A tryptophan on a helix is the most distinctive residue of this site, a broad aromatic surface set among smaller nonpolar side chains. It belongs to an anti-sigma factor antagonist from Allokutzneria, possibly one domain of a longer protein. The binder is a nanobody, numbered sequentially along the chain shown.

Target sequence: MSVDPLTVTARAEDDRWLVAFSGPVDLATRAPFTAALDRAAERGERAVVLDLTAVTFMGSTALWGLVRLHQRLREQNRDLRLVAAHDAVLLPLRVTGLDAEFAVTAP
Starting binder sequence: QVQLQESGGGLVEAGGSLRLSCLGSGLIDSFKAIGWFRQAPGKEREFVASIFLIGDFTNYADSVKGRFTISRDNAKNTVYLQMSSLKPEDTAVYYCAGLDDSNTVVWGQGTQVTVSS

Predicted complex (target, then binder):
Amino acid sequence: MSVDPLTVTARAEDDRWLVAFSGPVDLATRAPFTAALDRAAERGERAVVLDLTAVTFMGSTALWGLVRLHQRLREQNRDLRLVAAHDAVLLPLRVTGLDAEFAVTAP
Amino acid sequence: QVQLQESGGGLVEAGGSLRLSCLGSGLIDSFKAIGWFRQAPGKEREFVASIFLIGDFTNYADSVKGRFTISRDNAKNTVYLQMSSLKPEDTAVYYCAGLDDSNTVVWGQGTQVTVSS
């Protein structure tokens, strides 16, 4: 049985909290994804940058997590930016209109 | 693969209302999300509204917030777009789109909405 893990790395750079994800964001990996988003919301940097370029799948509960993080950061006067290039991330964002709500940039 | 079909378009006077329907050929709950888009002549297709089919989270373009409501009726296997306070700039072909489990987007064929002044 193959279980694809979600790898999460994070670091501070200038006034940004950078979090990189690799692998699927699904029910099995929801917990580490949510924990990473919560940790970012608890930080103090002006901006949170989520690097989703190595994300291979993004389920609807993951999209919900991004919406909630965005709302929390806006309440804190902090910015959210997503870095994405793969359809695994871009198509879910487009169909839900979240690509217009988030600052989405190519790597 | 579930197919999507829009209906409910037509001609309406400014200030009027219409309800668009997006019906699935199979269970619409097989999609993660359903979105409505529109395309006016000579313009690019733009997002209007969406609903996540888990948790019923909705999202709206700024241009339609407070005027349009997206909803679903599980018994009828349909997602609706209730449009109110229509303006001439809402004139467009309206498309529904579904994001399936494989992250493939399924588009409907479109329904024309024309708002006259």

The tryptophan is W64. Around it lie L63, V67, L91, P92, V95 and L98, while R30, S60 and T61 give the site a more polar side. In the starting design, binder F52 and F57 cover the W64 region, L99 and V105 rest against L91 and V95, and S50 and N59 hydrogen-bond to the backbone of T96. Framework residues F37 and F47 add contacts with V95, T96 and G97.

Nothing here was measured in the laboratory: structures and binding effects alike are computational predictions. Each variant is compared with the parent, the best design up to that point.

Variant 1: K32D

The change is in CDR1, where K32 of the parent lies against target F57. Here K32D is examined, and binding to the target is predicted to be enhanced by it. D32 leaves F57 and instead contacts S60, with a hydrogen bond to that residue's backbone. Binder F52 also gains a contact with L98. A likely reason is that a short polar side chain suits S60 better than a long charged one suits an aromatic ring. K32D is carried forward.

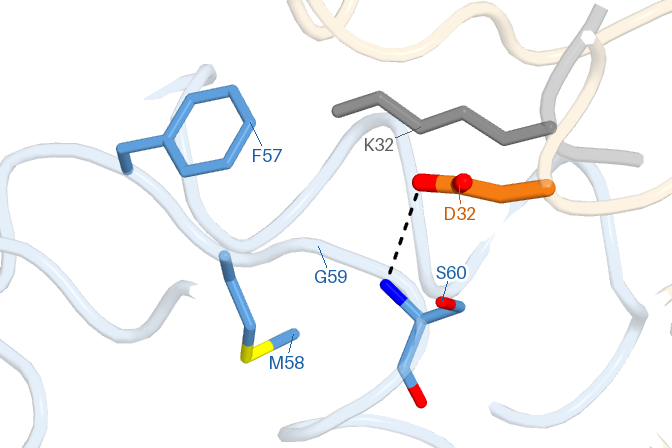
K32D in close-up, with the old side chain in gray, the new one in orange and target residues F57, M58, G59 and S60 in blue. These views use one predicted model apiece and draw its polar contacts as dashes; a bond that most other predictions lack is treated as absent in the text.

Variant 2: F52I

Position 52 is in CDR2. In the parent, F52 spreads over L63, W64, T96 and L98. Predicted binding affinity following F52I turns out much higher. I52 touches only S60 and L63, but its neighbors gain: D32 now also contacts G59 and hydrogen-bonds to the S60 side chain, and I54 reaches S60. The smaller side chain may let the loops settle closer to S60, which would explain a large gain despite fewer contacts at position 52 itself. This variant becomes the parent.

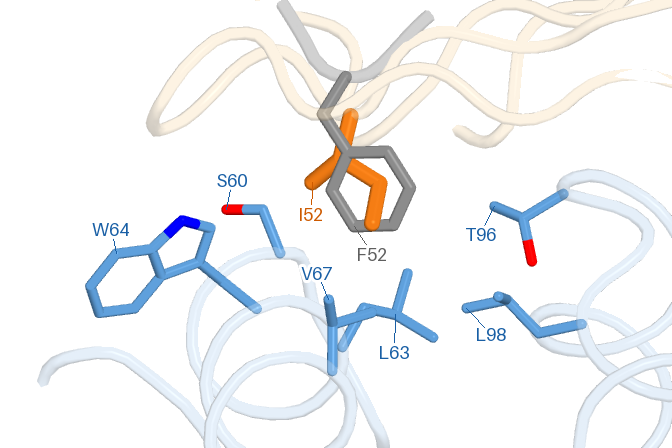
F52I in close-up, with target residues S60, L63, W64, V67, T96 and L98.

Variant 3: N59S + D101R

Two changes are made together. N59, at the end of CDR2, hydrogen-bonds to the backbone of T96 and G97; D101, in CDR3, only grazes target F57. Our model suggests that N59S + D101R hinders recognition of the target. S59 keeps no more than a glancing touch on T96, and R101 is as peripheral as D101 was, while L99 gains a contact with V95. The lost hydrogen bonds are the likelier cause, since serine is shorter than asparagine, but the pair does not separate the two effects. The parent is retained.

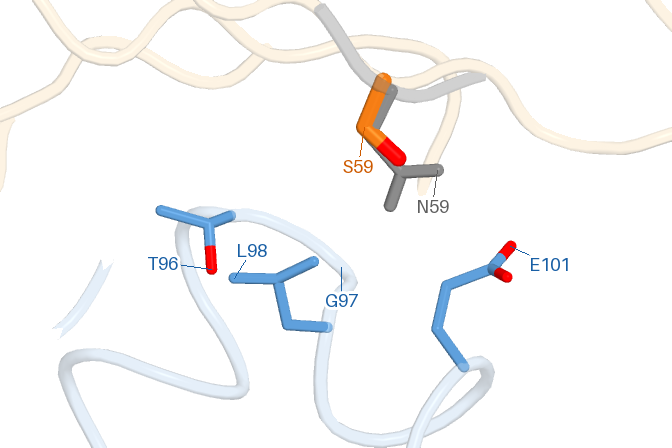
N59S in close-up, with target residues T96, G97, L98 and E101.

Variant 4: N103D

N103, in CDR3, lies against target F57 and hydrogen-bonds to the backbone of M58. N103D is looked at next, and the predicted call is reduced binding. D103 keeps both interactions, and L99 even adds V95. The contacts therefore do not explain the loss. The new negative charge is the obvious difference, though how it would cost affinity is not visible. The parent is unchanged.

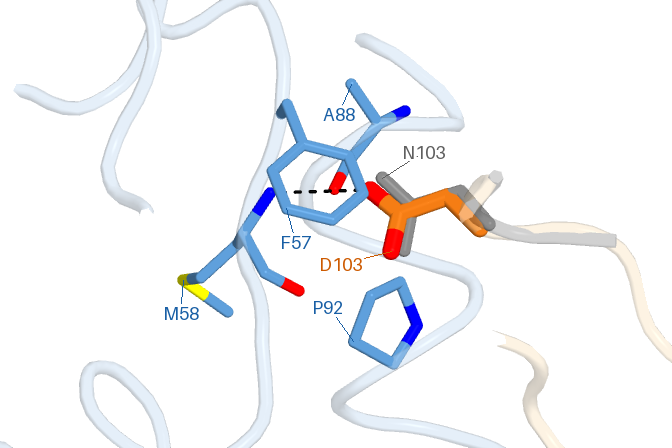
N103D in close-up, with target residues F57, M58, A88 and P92.

Variant 5: L53W + I54E

Both changes fall in CDR2. L53 has no steady contact with the target, and I54 rests on S60. Per the model, L53W + I54E probably boosts affinity for the target. E54 forms a salt bridge with R30, hydrogen-bonds to T61 and contacts S60, T61 and W64. W53 merely brushes S60, and N103 gains a hydrogen bond to the backbone of A88. Pairing a negative charge with R30 is the plausible source of the gain, although W53 arrives at the same time and its share is unknown. Both changes enter the parent.

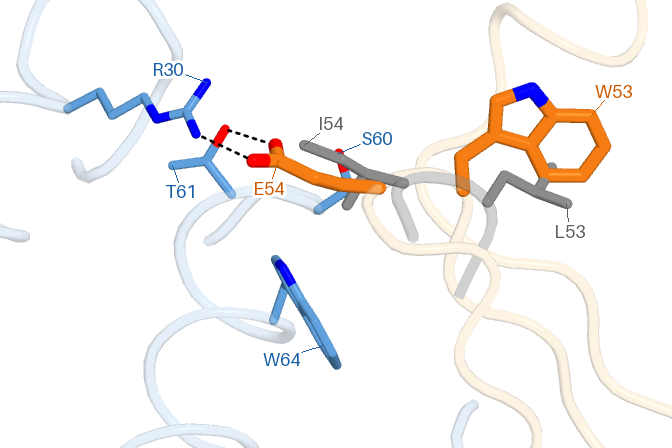
L53W + I54E in close-up, with target residues R30, S60, T61 and W64.

Variant 6: F57P

Binder F57, in CDR2, covers W64 and V67. Here F57P is examined, and binding to the target is predicted to be essentially unaffected by it. P57 still lies on W64 but gives up V67, and the hydrogen bond from N103 to the backbone of A88 disappears. Proline is smaller yet still nonpolar, which may be enough to keep W64 covered. The parent stays as it was.

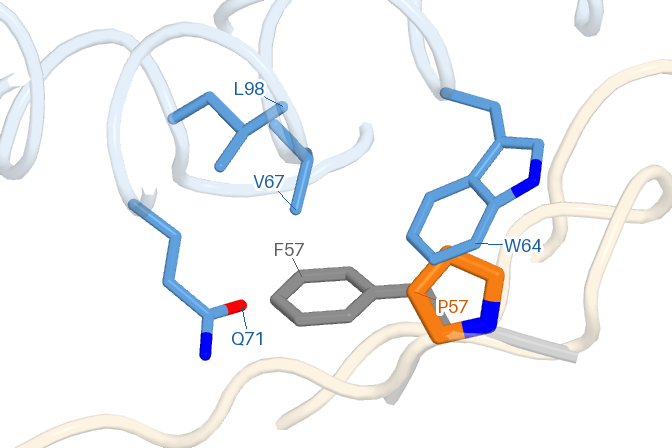
F57P in close-up, with target residues W64, V67, Q71 and L98.

Variant 7: D32F

In the parent, D32 sits on G59 and S60 and hydrogen-bonds to both the backbone and the side chain of S60. Predicted binding affinity following D32F turns out far lower. F32 still covers G59 and S60 and adds L63, but both hydrogen bonds are gone. An aromatic side chain cannot replace them, and the extra nonpolar contact apparently does not compensate. D32 remains in the parent.

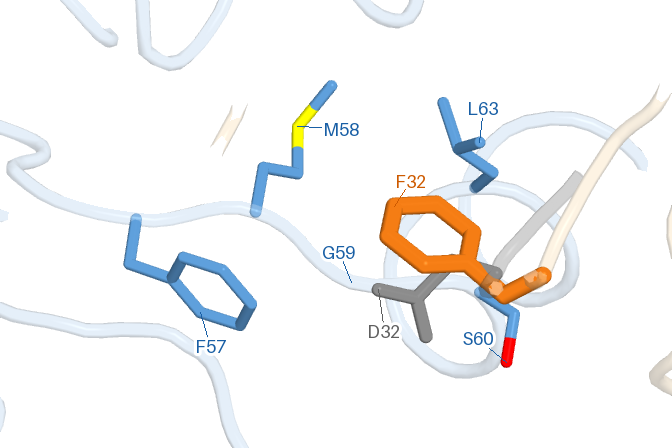
D32F in close-up, with target residues F57, M58, G59, S60 and L63.

Variant 8: L99F

L99, in CDR3, rests on P92. Our model suggests that L99F does not appreciably affect recognition of the target. F99 reaches further, touching F57, L91, P92 and V95, and D101 now contacts target F57. N103, however, leaves target F57 and exchanges its hydrogen bond to the backbone of A88 for one to the backbone of T56. The larger ring's added contacts may simply be offset by what N103 gives up. L99 is kept.

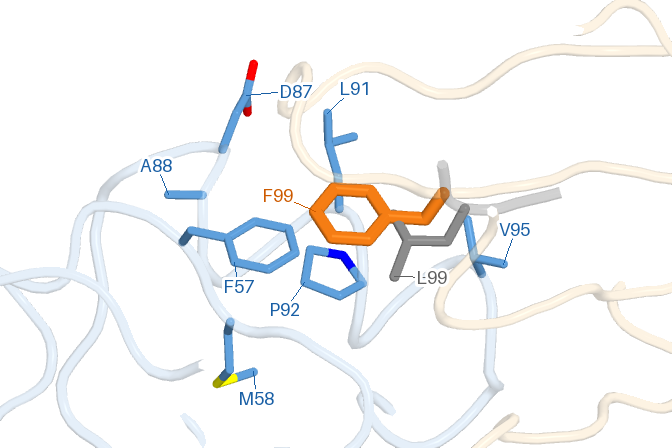
L99F in close-up, with target residues F57, M58, D87, A88, L91, P92 and V95.

Variant 9: L99M

The same leucine, in contact with P92, is changed to methionine. For L99M the predicted call is reduced binding. M99 touches L91, P92 and V95, more than L99 does, while N103 again trades the backbone of A88 for that of T56. That trade also accompanies L99F, which is predicted to be neutral, so it is not a sufficient explanation, and the contacts offer no other. The parent carries on with L99.

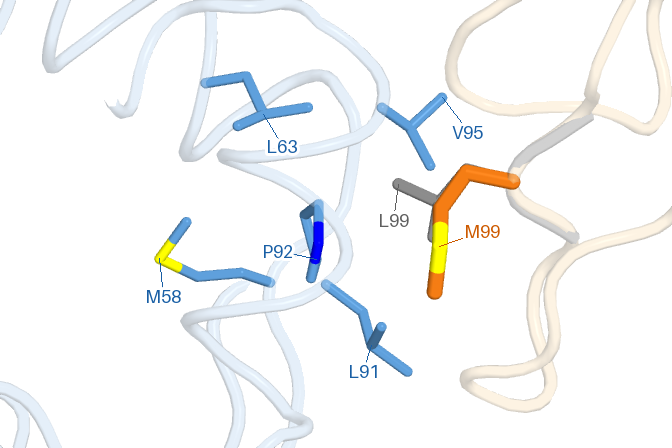
L99M in close-up, with target residues M58, L63, L91, P92 and V95.

Variant 10: S102G

S102, in CDR3, has only marginal contact with target F57. Per the model, S102G probably does not alter affinity for the target. G102 is equally marginal, and L99 gains a contact with V95. With so little interaction at this position, removing a small side chain probably has little to disturb. S102 stays in the parent.

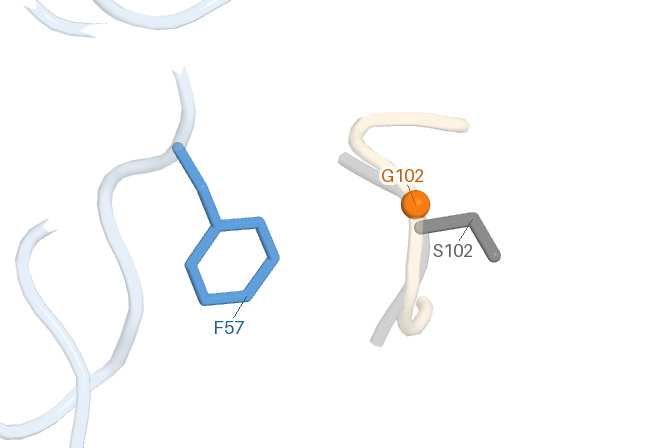
S102G in close-up, with target residue F57.

Variant 11: S50N

S50, in CDR2, contacts T96 and hydrogen-bonds to its backbone. Here S50N is examined, and binding to the target is predicted to be strongly diminished by it. The model no longer settles on a reliable placement for the binder, so no new contacts can be described. Asparagine is also polar, so its greater size is the likelier problem, which would mean there is little spare room beside T96. The parent keeps S50.

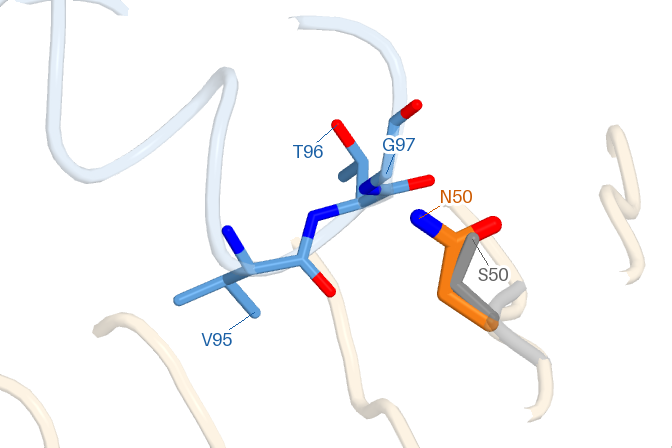
S50N laid onto the earlier design's pose, with target residues V95, T96 and G97.

Variant 12: E54R

E54 holds a salt bridge with R30, a hydrogen bond to T61 and contacts with S60, T61 and W64. Predicted binding affinity following E54R turns out lower. R54 only skims S60 and W64, and the salt bridge and hydrogen bond are lost. Placing a positive charge near R30 probably brings repulsion where there was attraction. W53 is present throughout, so this comparison isolates position 54. The parent is unchanged.

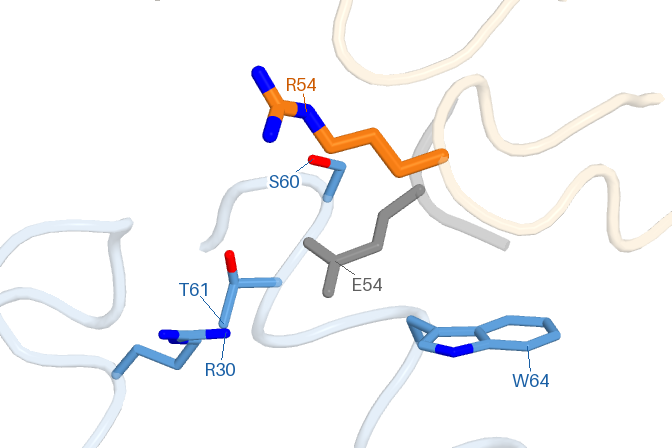
E54R in close-up, with target residues R30, S60, T61 and W64.

Variant 13: D32N

D32 contacts G59 and S60, with hydrogen bonds to the backbone and side chain of S60. Our model suggests that D32N leaves recognition of the target about the same. N32 keeps the contacts and the backbone hydrogen bond but loses the one to the S60 side chain. Asparagine is polar and similar in size, so the negative charge itself appears not to be essential here. D32 is retained.

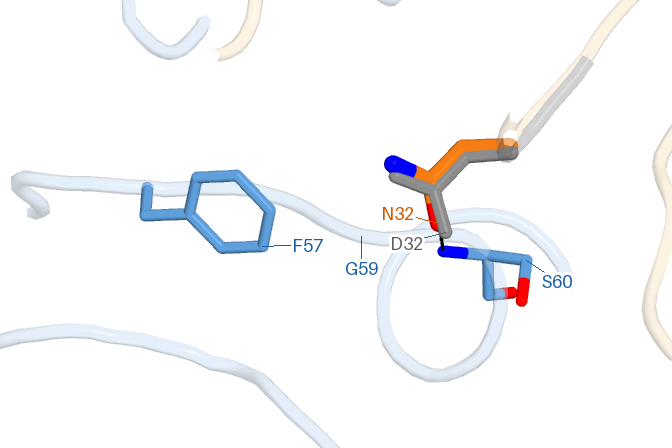
D32N in close-up, with target residues F57, G59 and S60.

Variant 14: D32E + F57Y

Two changes are combined: one at D32, with its hydrogen bonds to S60, and one at binder F57, which covers W64 and V67. For D32E + F57Y the predicted call is no real change in binding. E32 keeps the interactions of D32 and adds target F57; Y57 still covers W64 and V67; N59 loses its hydrogen bond to the backbone of G97. Both replacements resemble the originals, which fits the result, though opposing effects could be hidden in the pair. The parent stands.

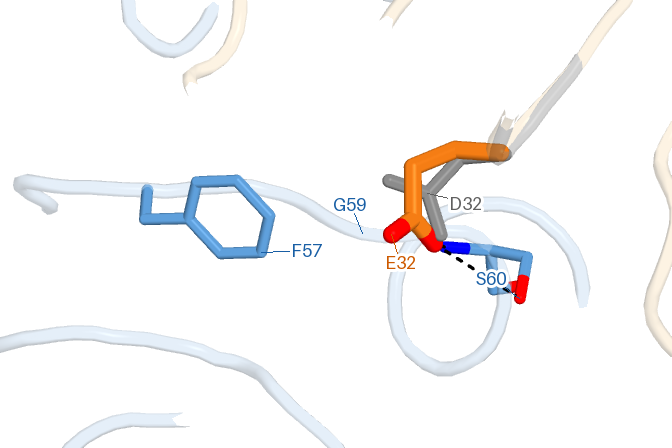
D32E, from the D32E + F57Y variant, in close-up with target residues F57, G59 and S60.

Variant 15: S50E

S50 is changed again, from the small residue that hydrogen-bonds to the backbone of T96. Per the model, S50E probably lowers affinity for the target by a large margin. As with S50N, no dependable placement emerges, so the new contacts are unknown. Glutamate is much bulkier than serine, and size again seems the simplest explanation. S50 stays.

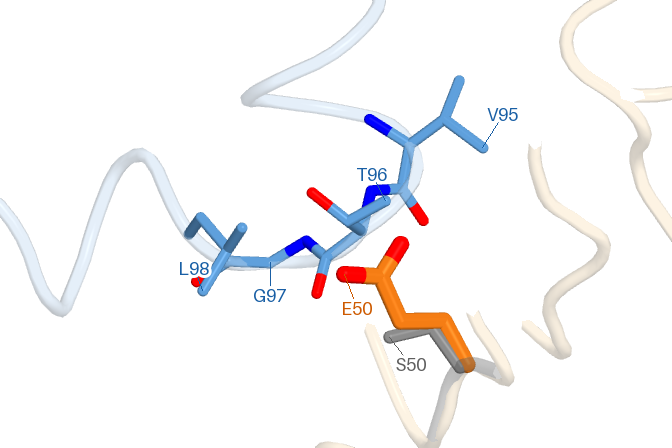
S50E laid onto the earlier design's pose, with target residues V95, T96, G97 and L98.

Variant 16: D101F

D101 makes only slight contact with target F57. Here D101F is examined, and binding to the target is predicted to be more or less unaffected by it. F101 touches target F57 just as lightly, so the large aromatic side chain finds no real partner. The position seems to lie at the margin of the interface. The parent keeps D101.

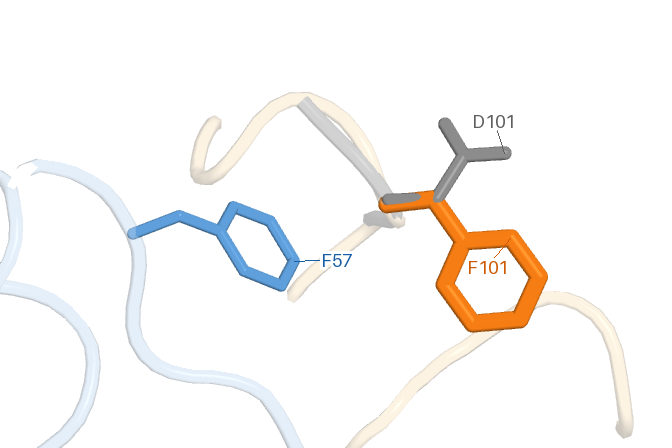
D101F in close-up, with target residue F57.

Variant 17: I52V + A97R

I52 contacts S60 and L63, while A97, at the start of CDR3, has a faint contact with V95. Predicted binding affinity following I52V + A97R turns out lower. V52 keeps S60 and L63 and adds T96; R97 has the same faint contact with V95. The contacts do not account for the loss. A charged side chain beside nonpolar V95 may be unfavorable, but the pair leaves the cause open. Neither change is adopted.

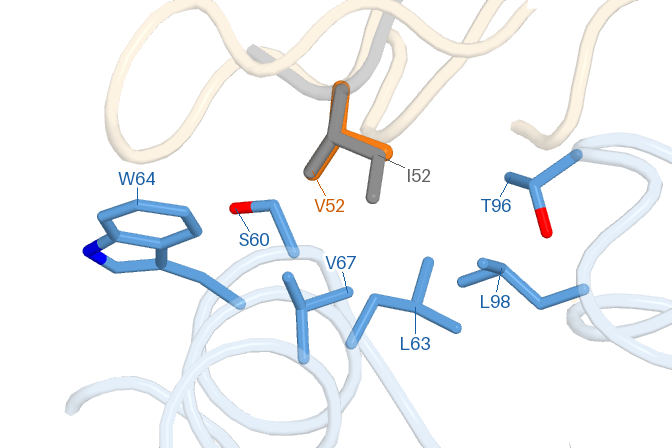
I52V, from the I52V + A97R variant, in close-up with target residues S60, L63, W64, V67, T96 and L98.

Variant 18: S50Y

S50, with its contact and hydrogen bond at T96, is now replaced by a large aromatic residue. Our model suggests that S50Y severely hinders recognition of the target. Once more the binder has no reliable predicted placement. Asparagine, glutamate and tyrosine differ in charge and aromaticity but are all larger than serine, so bulk is the most consistent explanation. The parent remains in place.

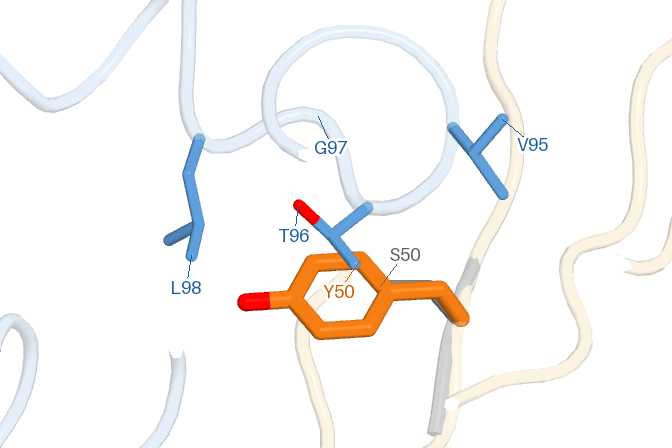
S50Y laid onto the earlier design's pose, with target residues V95, T96, G97 and L98.

Overall design

The best design overall is the parent established by L53W + I54E. It carries K32D, F52I, L53W and I54E, and is predicted to bind far better than the starting design.

Final binder sequence: QVQLQESGGGLVEAGGSLRLSCLGSGLIDSFDAIGWFRQAPGKEREFVASIIWEGDFTNYADSVKGRFTISRDNAKNTVYLQMSSLKPEDTAVYYCAGLDDSNTVVWGQGTQVTVSS

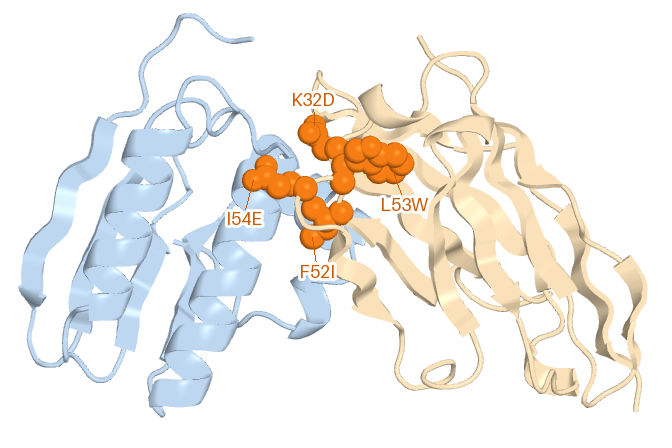
The whole complex, with the target in pale blue, the binder in pale orange and the side chains that differ from the start as orange spheres.

What this target wants from a binder

The predictions favor a compact polar residue at 32, facing G59 and S60. Aspartate and asparagine are about equal, glutamate is tolerated alongside F57Y, and phenylalanine is strongly disfavored.

At 50, beside T96, they favor serine, and every larger replacement tried is costly. At 52 they favor isoleucine over phenylalanine by a wide margin; valine is unresolved because it came with A97R.

Position 54 calls for a negative charge to meet R30, and arginine is best avoided. What W53 contributes is unknown. At 57, a nonpolar side chain over W64 is enough, since proline matches phenylalanine. Asparagine looks worth keeping at 59, although serine was tried only with D101R.

In CDR3, leucine or phenylalanine is favored over methionine at 99, and asparagine over aspartate at 103, for reasons the contacts leave unclear. Positions 101 and 102 tolerate the single changes tried and offer little to gain. F37, F47 and V105 contact the target too, but were never varied, so their importance is untested.